Nanobody design against a TlpA family protein disulfide reductase

The surface this nanobody covers is formed by a helix near the target's C-terminus, a neighbouring strand and a loop from closer to the N-terminus. The target is a TlpA family protein disulfide reductase from Sphingobacteriaceae, and the sequence may represent just one domain. All structures and binding effects described here are computed predictions, with nothing measured.

Target sequence: MKKYLLIVALAISSLVATAQTEPRASTLTKIGDSAPDFTFNIDKDKTASLKDYRSKIVLLNFWATWCPPCREEFPHVQKQIWEKFKNNPKFALFAFAREEGWDKVLPFKESNKYTFAMLPDEGRKIFKLFATQDIPRNIVLDENGKILYQSVGYSDKEFAELVTLLESKLSAK

Starting nanobody: QVQLVESGGALVQPGGSLRLSCAASGFISNPILPRWYRQAPGKEREWVAGMVVAVSKTSYEDSVKGRFTISRDDARNTVYLQMNSLKPEDTAVYYCNVISSAEYWGQGTQVTVSS

Predicted starting complex, target first:
């Protein structure tokens, strides 16, 4: 029973670390699970459903215009992800602005000249399916809508890991 | 039920070396992201090193770059962390993490660097 005792003790440490660092107390979703489905406004006059993007690798990003680490991340999202994969039919990127509408999102996108989909999430309708707090977040869905990867916060080293993961899924056919 | 089992943690003098191993207790198909994390007393668990298996690309937290090396042995389904030039600041519990079809964590192994 030493294995079970070690597992219990290490599982307690892992649960504590998970609650504090990796699936953090604020994260509601788990790698390997199907992502919650939702509908969203892909344009002011057009809605879409996440399930319509099955067969693609989908990057979901959660941000806000006032979020300093989100703003640090976005030039890298634009250059290292979007510009590389925007014409790949197996890729989609949706960046949802937590608690902000088009009146905040569009001026931010236009003044910074970002060209990926930056979309509202008024009332946290989408964000609350994935998390209770803390941005930025990146979640990668596989072709079946299952969560391959998720992260909280921004660091350049972990962002490079995300970029490399996407490259491996989208460039190696 | 698959679990990751770490080994190799020890007490070592500053400047010393250790090799940590992380073996799966069962089959993990198509590992995508092997990683090492560490947690020092009173601190958050931090990412230390990672590998994207599909392209064999490694990356490291700045304070360990040049001293630590992540590697993998496919035949043994084992992930390693070679730790050289150890410093007291490297004292922590080291955790193996592997993302594949699910996320797996090891139990942790204690590394203590004491002058």
């Amino acid at each position: 029973m030493k294995k079970y005792l070690l597992i219990v003790a290490l599982a307690i440490s892992s649960l504590v670390a998970t609650a504090q660092t990796e699936p953090r107390a604020s994260t509601l979703t788990k790698i390997g699970d199907s992502a919650p489905d939702f509908t969203f406004n892909i344009d002011k006059d057009k809605t879409a459903s996440l399930k319509d993007y099955r067969s693609k690798i989908v990057l979901l990003n959660f941000w806000a215009t006032w979020c300093p680490p989100c703003r640090e991340e976005f030039p890298h999202v634009q250059k290292q992800i979007w510009e590389k994969f925007k014409n790949n039919p197996k890729f989609a990127l949706f960046a949802f602005a937590r608690e902000e509408g088009w009146d905040k999102v569009l001026p931010f996108k236009e003044s910074n000249k970002y060209t990926f989909a930056m979309l509202p999430d008024e009332g946290r309708k989408i964000f609350k399916l994935f998390a209770t707090q803390d941005i930025p977040r990146n979640i990668v869905l596989d072709e079946n809508g299952k969560i391959l990867y998720q992260s909280v916060g921004y660091s350049d080293k972990e962002f490079a890991e995300l970029v490399t993961l996407l490259e491996s899924k989208l460039s190696a056919k | 039920q698959v679990q990751l089992v770490e080994s190799g943690g020890a007490l070592v003098q500053p400047g010393g070396s250790l090799r940590l191993s992380c073996a799966a207790s069962g089959f993990i198909s198509n590992p995508i992201l092997p990683r090492w994390y560490r947690q020092a007393p009173g601190k958050e668990r931090e990412w230390v090193a990672g590998m994207v298996v599909a392209v064999s690309k490694t990356s490291y937290e700045d304070s360990v770059k040049g001293r630590f090396t992540i590697s993998r042995d496919d035949a043994r389904n084992t992930v390693y962390l070679q730790m050289n030039s150890l410093k007291p600041e490297d004292t922590a519990v080291y955790y193996c993490n592997v993302i594949s079809s699910a996320e797996y964590w090891g139990q942790g192994t204690q590394v203590t660097v004491s002058s």

Residues are numbered sequentially along each chain, without an antibody numbering scheme. Each step makes one or more replacements in the current lead, the best design up to that point, and is compared with it.

Q: What does L33Y, in the nanobody's CDR1, do to the starting design?

A: The variant is predicted to bind far more weakly, and the starting design stays the current lead. The binder's Leu33 rests against target Tyr149 and Glu161, where strand and helix meet. With tyrosine, the model finds no reliable placement for the nanobody. A plausible inference is that this space suits leucine but cannot take a longer, rigid ring.

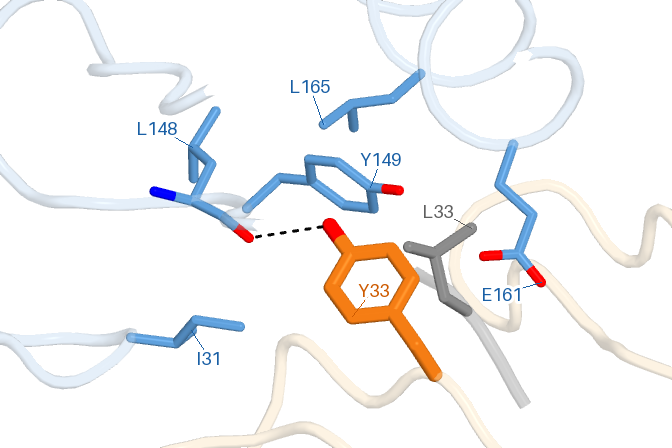
Close-up of L33Y, with the old side chain gray, the new one orange and target residues, including Tyr149, Glu161 and Leu165, blue. The close-ups each come from a single predicted structure, whose polar contacts are dashed; only those that persist from model to model count as bonds in the text.

Q: What follows from A54E in CDR2 together with A102R in CDR3?

A: Predicted binding is stronger, and this design becomes the current lead. Ala54 only grazes target Ser168, whereas Glu54 lies against it and forms a hydrogen bond. Ala102 just brushes target Ile31, whereas Arg102 meets target Gly32 and makes a salt bridge with target Asp33. The binder's Trp105 also gains contact with target Pro23. Both longer side chains reach polar partners that alanine cannot, so either or both may help.

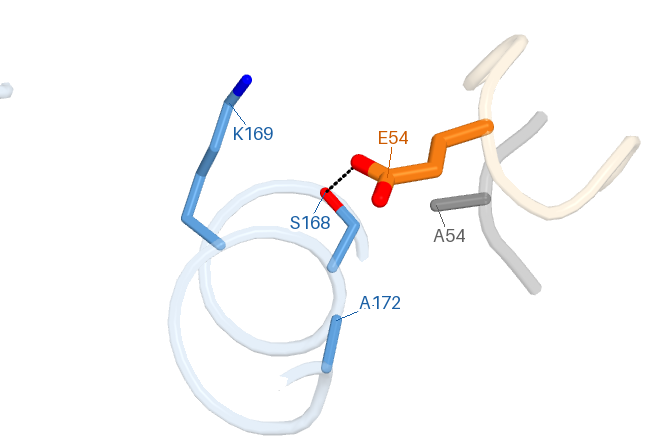
Close-up of A54E with target Ser168, Lys169 and Ala172.

Q: How do S101L and E103Q, both in CDR3, fare?

A: The pair is predicted to bind more weakly and is dropped. Leu101 skims target Ile31 and Gly32 just as serine does, and Gln103 keeps glutamate's contact with Ile31, so the contacts do not explain the decline. Leaving a greasy side chain exposed or removing a negative charge could each matter.

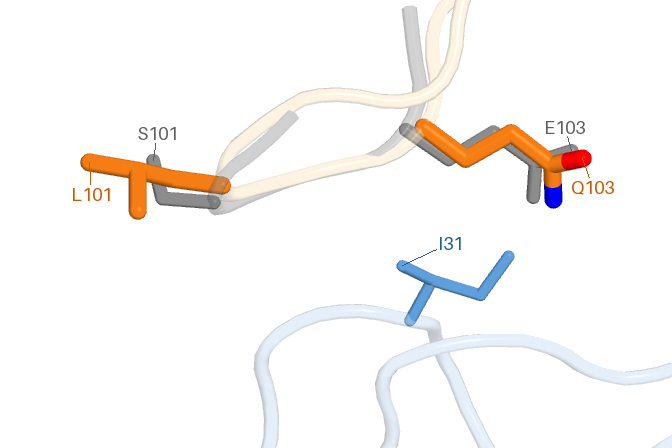
Close-up of E103Q and S101L with target Ile31.

Q: What happens when CDR3 takes I99L, S101P and R102Y?

A: By the model, this variant is much less likely to bind, and the current lead stands. Beforehand, Ile99 sits against target Ile31, Ser101 lightly touches the same loop, and Arg102 pairs with target Asp33. Afterwards no dependable complex emerges. Tyrosine cannot make that salt bridge, proline restricts the backbone and leucine branches differently from isoleucine, but their effects cannot be separated.

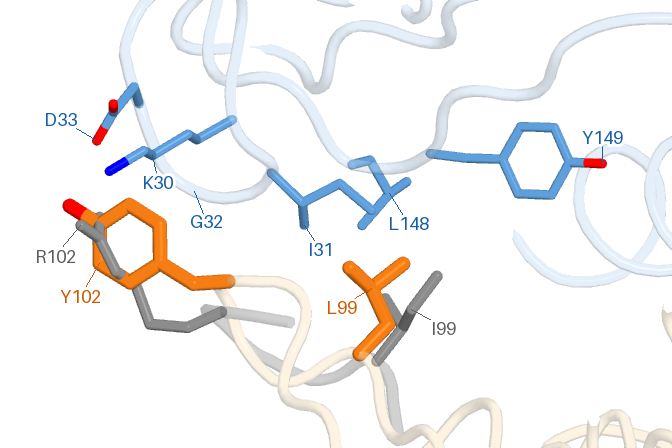
Close-up of R102Y and I99L, overlaid on the earlier design's pose, with target Ile31, Gly32, Asp33 and Leu148.

Q: What is the effect of I32L in CDR1 with S100A and S101D in CDR3?

A: The design is predicted to bind more tightly, so all three replacements enter the current lead. The binder's Leu32 keeps isoleucine's faint contacts with target Leu148 and Lys169 but loses the one with Leu165. Ala100 grazes target Ile31, where serine has no lasting contact, and Asp101 stays as loosely engaged as Ser101.

Elsewhere, the binder's Glu54 gains a salt bridge with target Lys169, while its Arg35 nestles less closely against target Glu161 and its Trp105 leaves target Pro23. The new charge pair may account for the gain, though no single replacement can be credited.

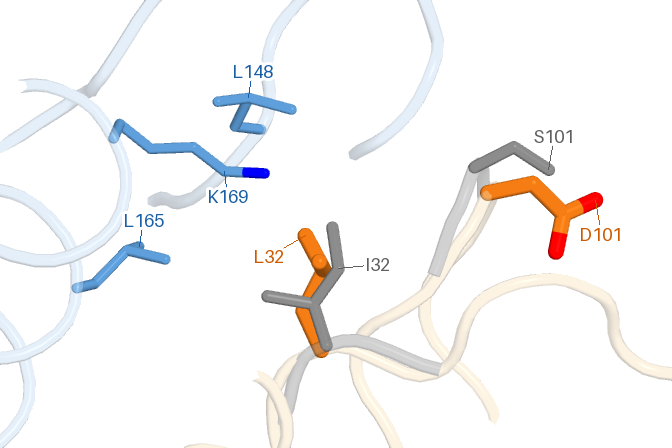
Close-up of I32L and S101D with target Leu148, Leu165 and Lys169.

Q: How does the design respond to E54Q in CDR2 and D101F in CDR3?

A: Predicted binding is much weaker, and neither replacement is kept. Gln54 still touches target Ser168 but loses both the hydrogen bond to it and the salt bridge with target Lys169. Phe101 gains a backbone hydrogen bond with target Gly32, which the binder's Arg102 also lies against. The lost charge pair is a reasonable suspect, although swapping aspartate for a large hydrophobic ring may also be costly.

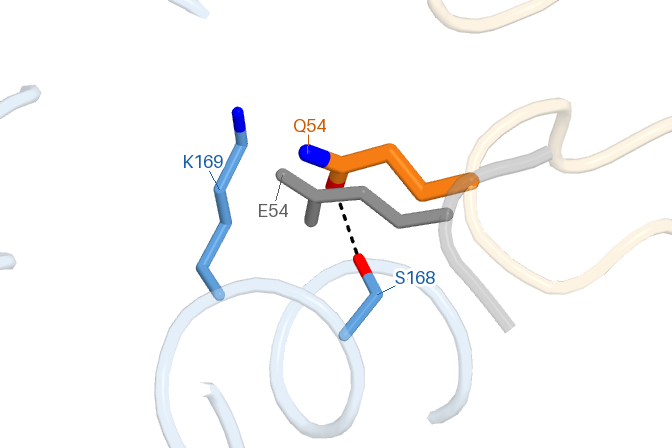
Close-up of E54Q with target Ser168 and Lys169.

Q: What comes of S59G in CDR2?

A: Predicted binding is stronger, and Gly59 joins the current lead. Neither serine nor glycine holds a consistent contact with the target, so contacts offer no explanation. Glycine permits more backbone conformations and might let CDR2 settle more comfortably.

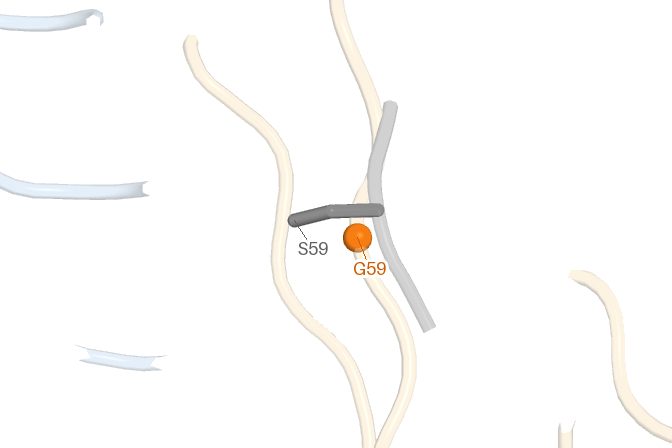
Close-up of S59G, with no target residue near enough to be drawn.

Q: What about T58S, next door in CDR2?

A: Predicted binding is essentially unchanged, and the current lead keeps Thr58. Neither residue engages the target in a sustained way. Serine retains the hydroxyl and lacks only a methyl group, which seems to matter little here.

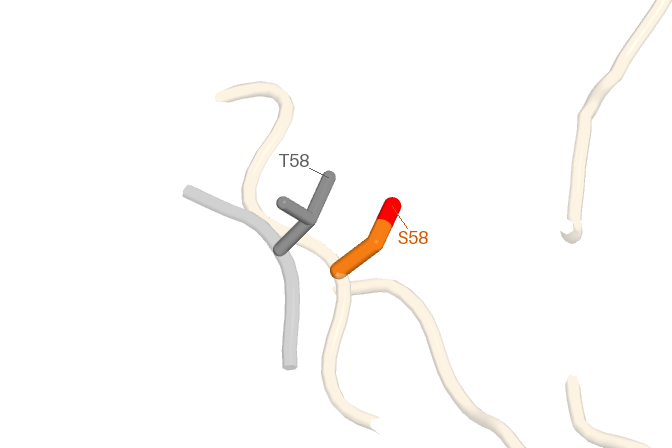
Close-up of T58S, with no target residue within drawing range.

Q: Where do A100V and D101L take CDR3?

A: The variant is far less likely to bind, by the model, and is set aside. Ala100 and Asp101 make only glancing contact with the target loop around Ile31, yet their replacement leaves the binding position uncertain. Such light contacts explain little. Added hydrophobic bulk or the missing charge may disturb CDR3.

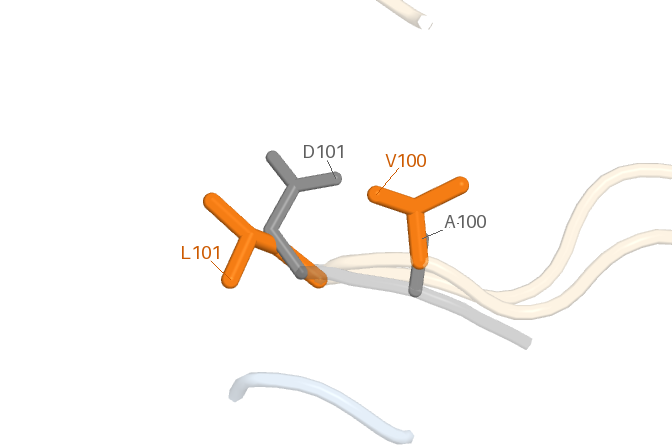
Close-up of D101L and A100V, with no target residue close enough to show.

Q: What results from L32Q and R35Y in CDR1?

A: Predicted binding is far weaker, leaving the current lead in place. In that lead, the binder's Leu32 now rests against target Leu148, and Arg35 forms a salt bridge with target Glu161. The variant cannot be placed reliably. Glutamine puts a polar group at a hydrophobic contact and tyrosine removes the positive charge, so either could be responsible.

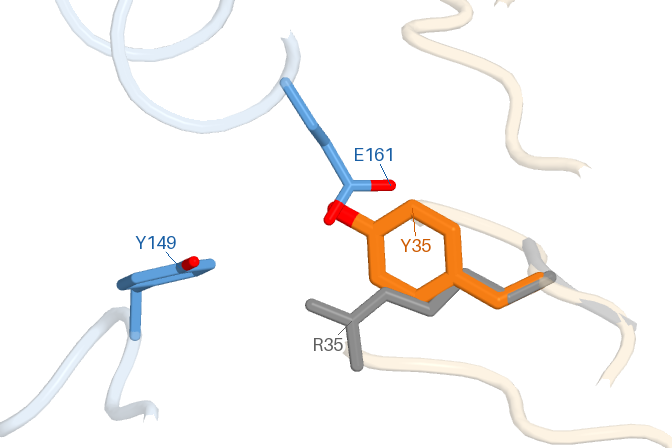
Close-up of R35Y, overlaid on the earlier design's pose, with target Tyr149 and Glu161.

Q: How do D101K and E103T in CDR3 turn out?

A: This design is predicted to bind much more weakly and is discarded. Asp101 brushes target Ile31 and Gly32, and Glu103 leans on Ile31, but the model offers no trustworthy arrangement once they are replaced. Neither acid has a salt bridge with the target to lose, so the cause may be shorter reach at position 103 or the loop's more positive charge.

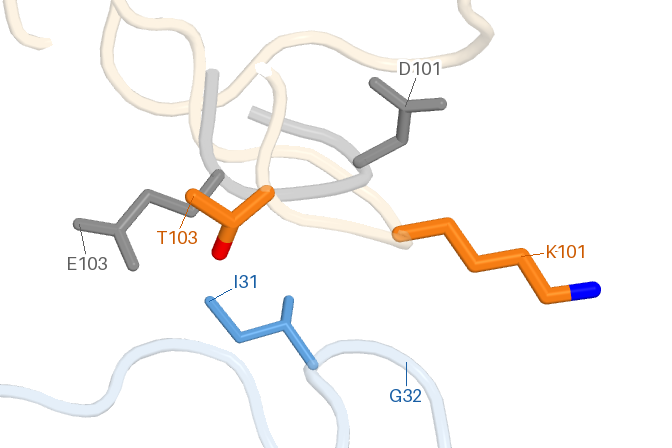
Close-up of E103T and D101K with target Ile31 and Gly32.

Q: What does S29D do in CDR1?

A: Predicted binding becomes far weaker, so Ser29 stays. Neither side chain maintains contact with the target, but the nanobody sits differently and its Val55 loses contact with target Ser168. The effect appears indirect, perhaps through a change in the shape of CDR1.

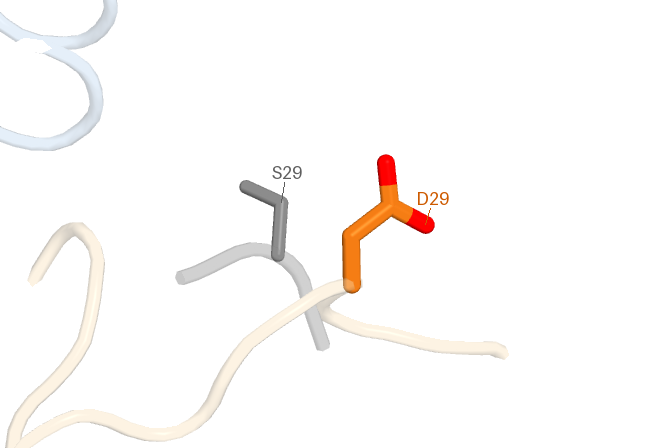
Close-up of S29D, with the old binder overlaid on the new pose and no target residue near enough to draw.

Q: What is the outcome of R35T in CDR1?

A: The model rates binding as much less likely, and Arg35 is retained. Threonine is too short and lacks the charge to reproduce arginine's salt bridge with target Glu161, and no convincing complex is found. This isolated replacement suggests that the charge pair is an anchor, which also fits the earlier variant containing R35Y.

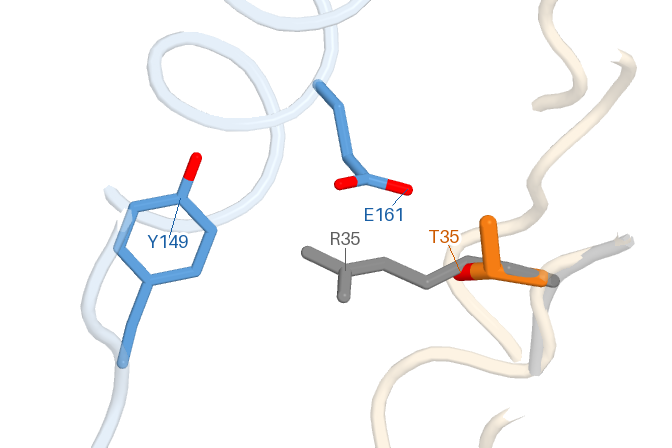
Close-up of R35T, overlaid on the earlier design's pose, with target Tyr149 and Glu161.

Q: What happens with K57E in CDR2 and E103D in CDR3?

A: The pair is predicted to bind far more weakly, and the current lead holds. Glu57 keeps lysine's contact with target Thr164. Asp103 still touches target Ile31 but also presses against target Glu22, bringing like charges together, while the binder's Glu54 sits less snugly on target Ser168. Repulsion is a plausible cause, though reversing the charge at position 57, opposite a helix with several acidic residues, may contribute.

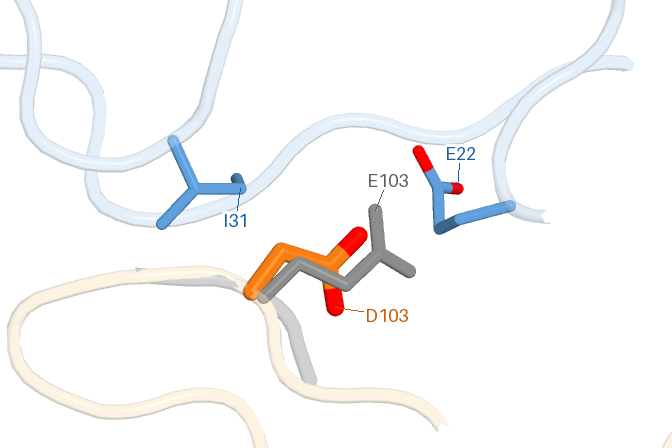
Close-up of E103D with target Glu22 and Ile31.

Q: How does CDR1 take L32I together with L33V?

A: Predicted binding is much weaker, and both leucines stay. The binder's Leu32 contacts target Leu148, and its Leu33 fits among target Tyr149, Glu161 and Leu165. The variant's position on the target is unresolved. Both new residues are hydrophobic but branch close to the backbone, so shape and reach probably matter. Earlier leads carry Ile32 and still dock, which casts suspicion on Val33 without isolating it.

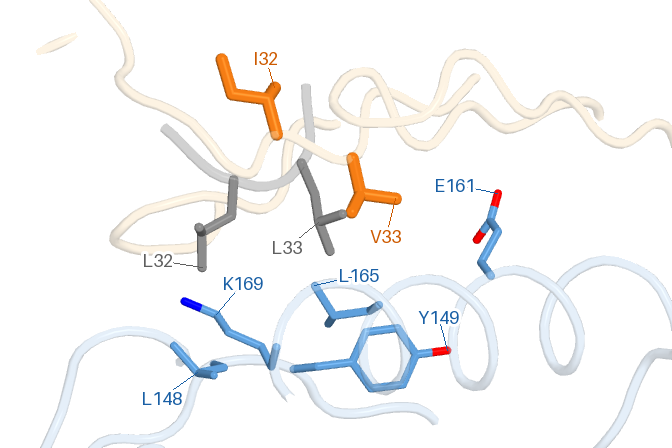
Close-up of L33V and L32I with target Leu148, Tyr149, Glu161 and Leu165.

Q: What does G50R in CDR2 bring?

A: By the model, the variant is far less likely to bind, so Gly50 remains. Glycine only just meets target Glu161, and arginine yields no credible docking. Although a positive charge might seem to suit that glutamate, there is probably too little room for so large a side chain.

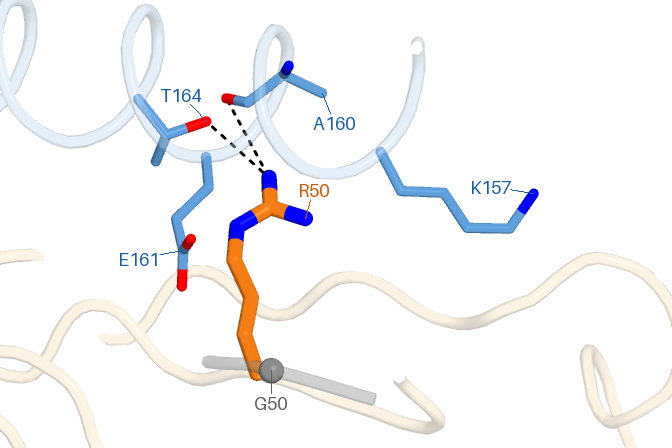
Close-up of G50R with target Lys157, Ala160, Glu161 and Thr164.

Q: What follows from S29D in CDR1 with D101G and E103Q in CDR3?

A: The combination is predicted to bind much more weakly and is not carried forward. Ser29 has no regular target partner, while Asp101 grazes the target loop and Glu103 rests on target Ile31. The model cannot settle on a placement for the variant. S29D alone already brings a large predicted loss, so this step says little about the other two replacements.

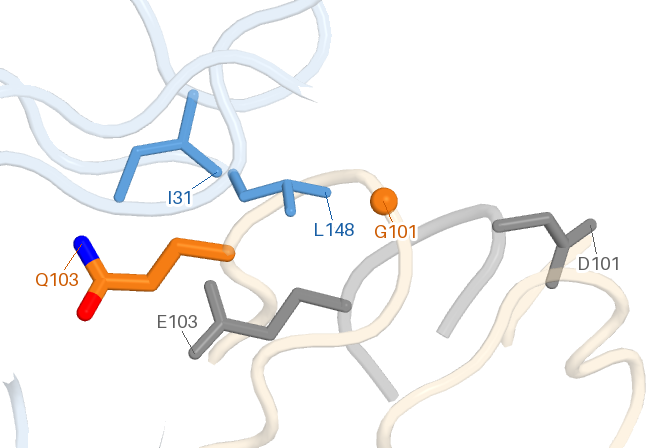
Close-up of D101G and E103Q with target Ile31 and Leu148.

Q: How does L32V in CDR1 compare with the current lead?

A: Predicted binding is weaker, and the binder keeps Leu32. Valine gives up the contact with target Leu148 and merely brushes target Leu165, while the binder's Val55 loses its contact with target Ser168. The shorter side chain apparently cannot reach the strand as leucine does.

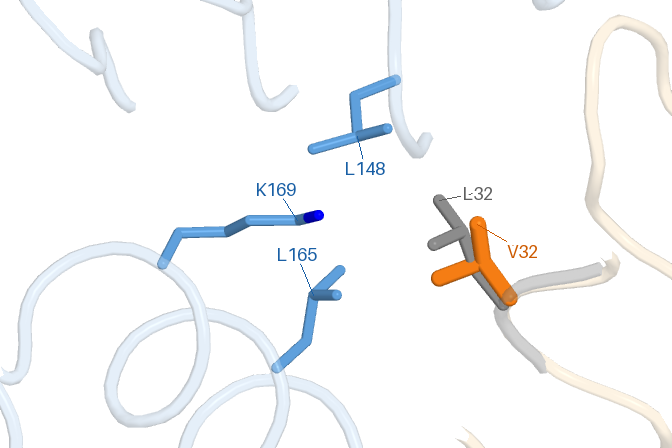
Close-up of L32V with target Leu148, Leu165 and Lys169.

The best design overall carries I32L, A54E, S59G, S100A, S101D and A102R. It is predicted to bind far more tightly than the starting nanobody, and its interface is modelled with confidence.

Final nanobody: QVQLVESGGALVQPGGSLRLSCAASGFISNPLLPRWYRQAPGKEREWVAGMVVEVSKTGYEDSVKGRFTISRDDARNTVYLQMNSLKPEDTAVYYCNVIADREYWGQGTQVTVSS

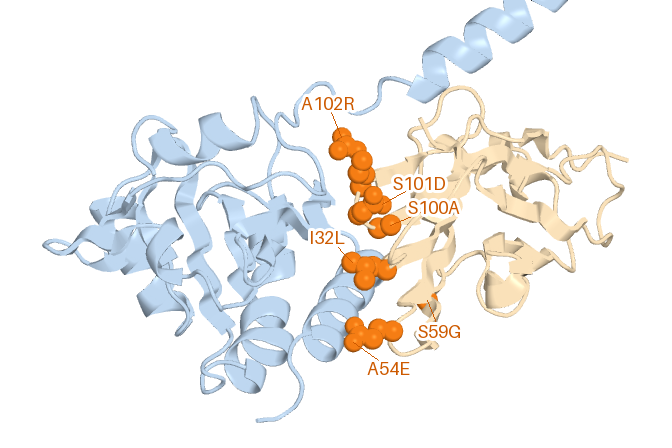
The whole final complex, with the target pale blue, the binder pale orange and side chains that differ from the start shown as orange spheres.

Against this target, the predictions favor a hydrophobic centre flanked by complementary charges. Leucines suit binder positions 32 and 33, the first against target Leu148 and the second among target Tyr149, Glu161 and Leu165. Along the helix, the favored pairings are binder Arg35 with target Glu161, and binder Glu54 with target Ser168 and Lys169.

Other contacts are present but never tested singly. In the binder's framework, Asp62 forms a salt bridge with target Lys157, Tyr37 hydrogen-bonds to target Glu158, and Trp47 lies across both. The binder's Val52 and Lys57 cover target Thr164, Val55 covers target Ser168, and Ile99 and Glu103 meet target Ile31. Binder Arg102 is retained, but its salt bridge with target Asp33 is not among the final design's steady contacts.

The predictions also favor glycine at binder positions 50 and 59 and serine at 29, although the last two hold no contact with the target. They argue against tyrosine at 33, valine at 32, arginine at 50, aspartate at 29 and losing the positive charge at 35. More tentatively, since the evidence comes from combined replacements, they favor keeping the acids at 54, 101 and 103 as they are and avoiding a negative charge close to target Glu22.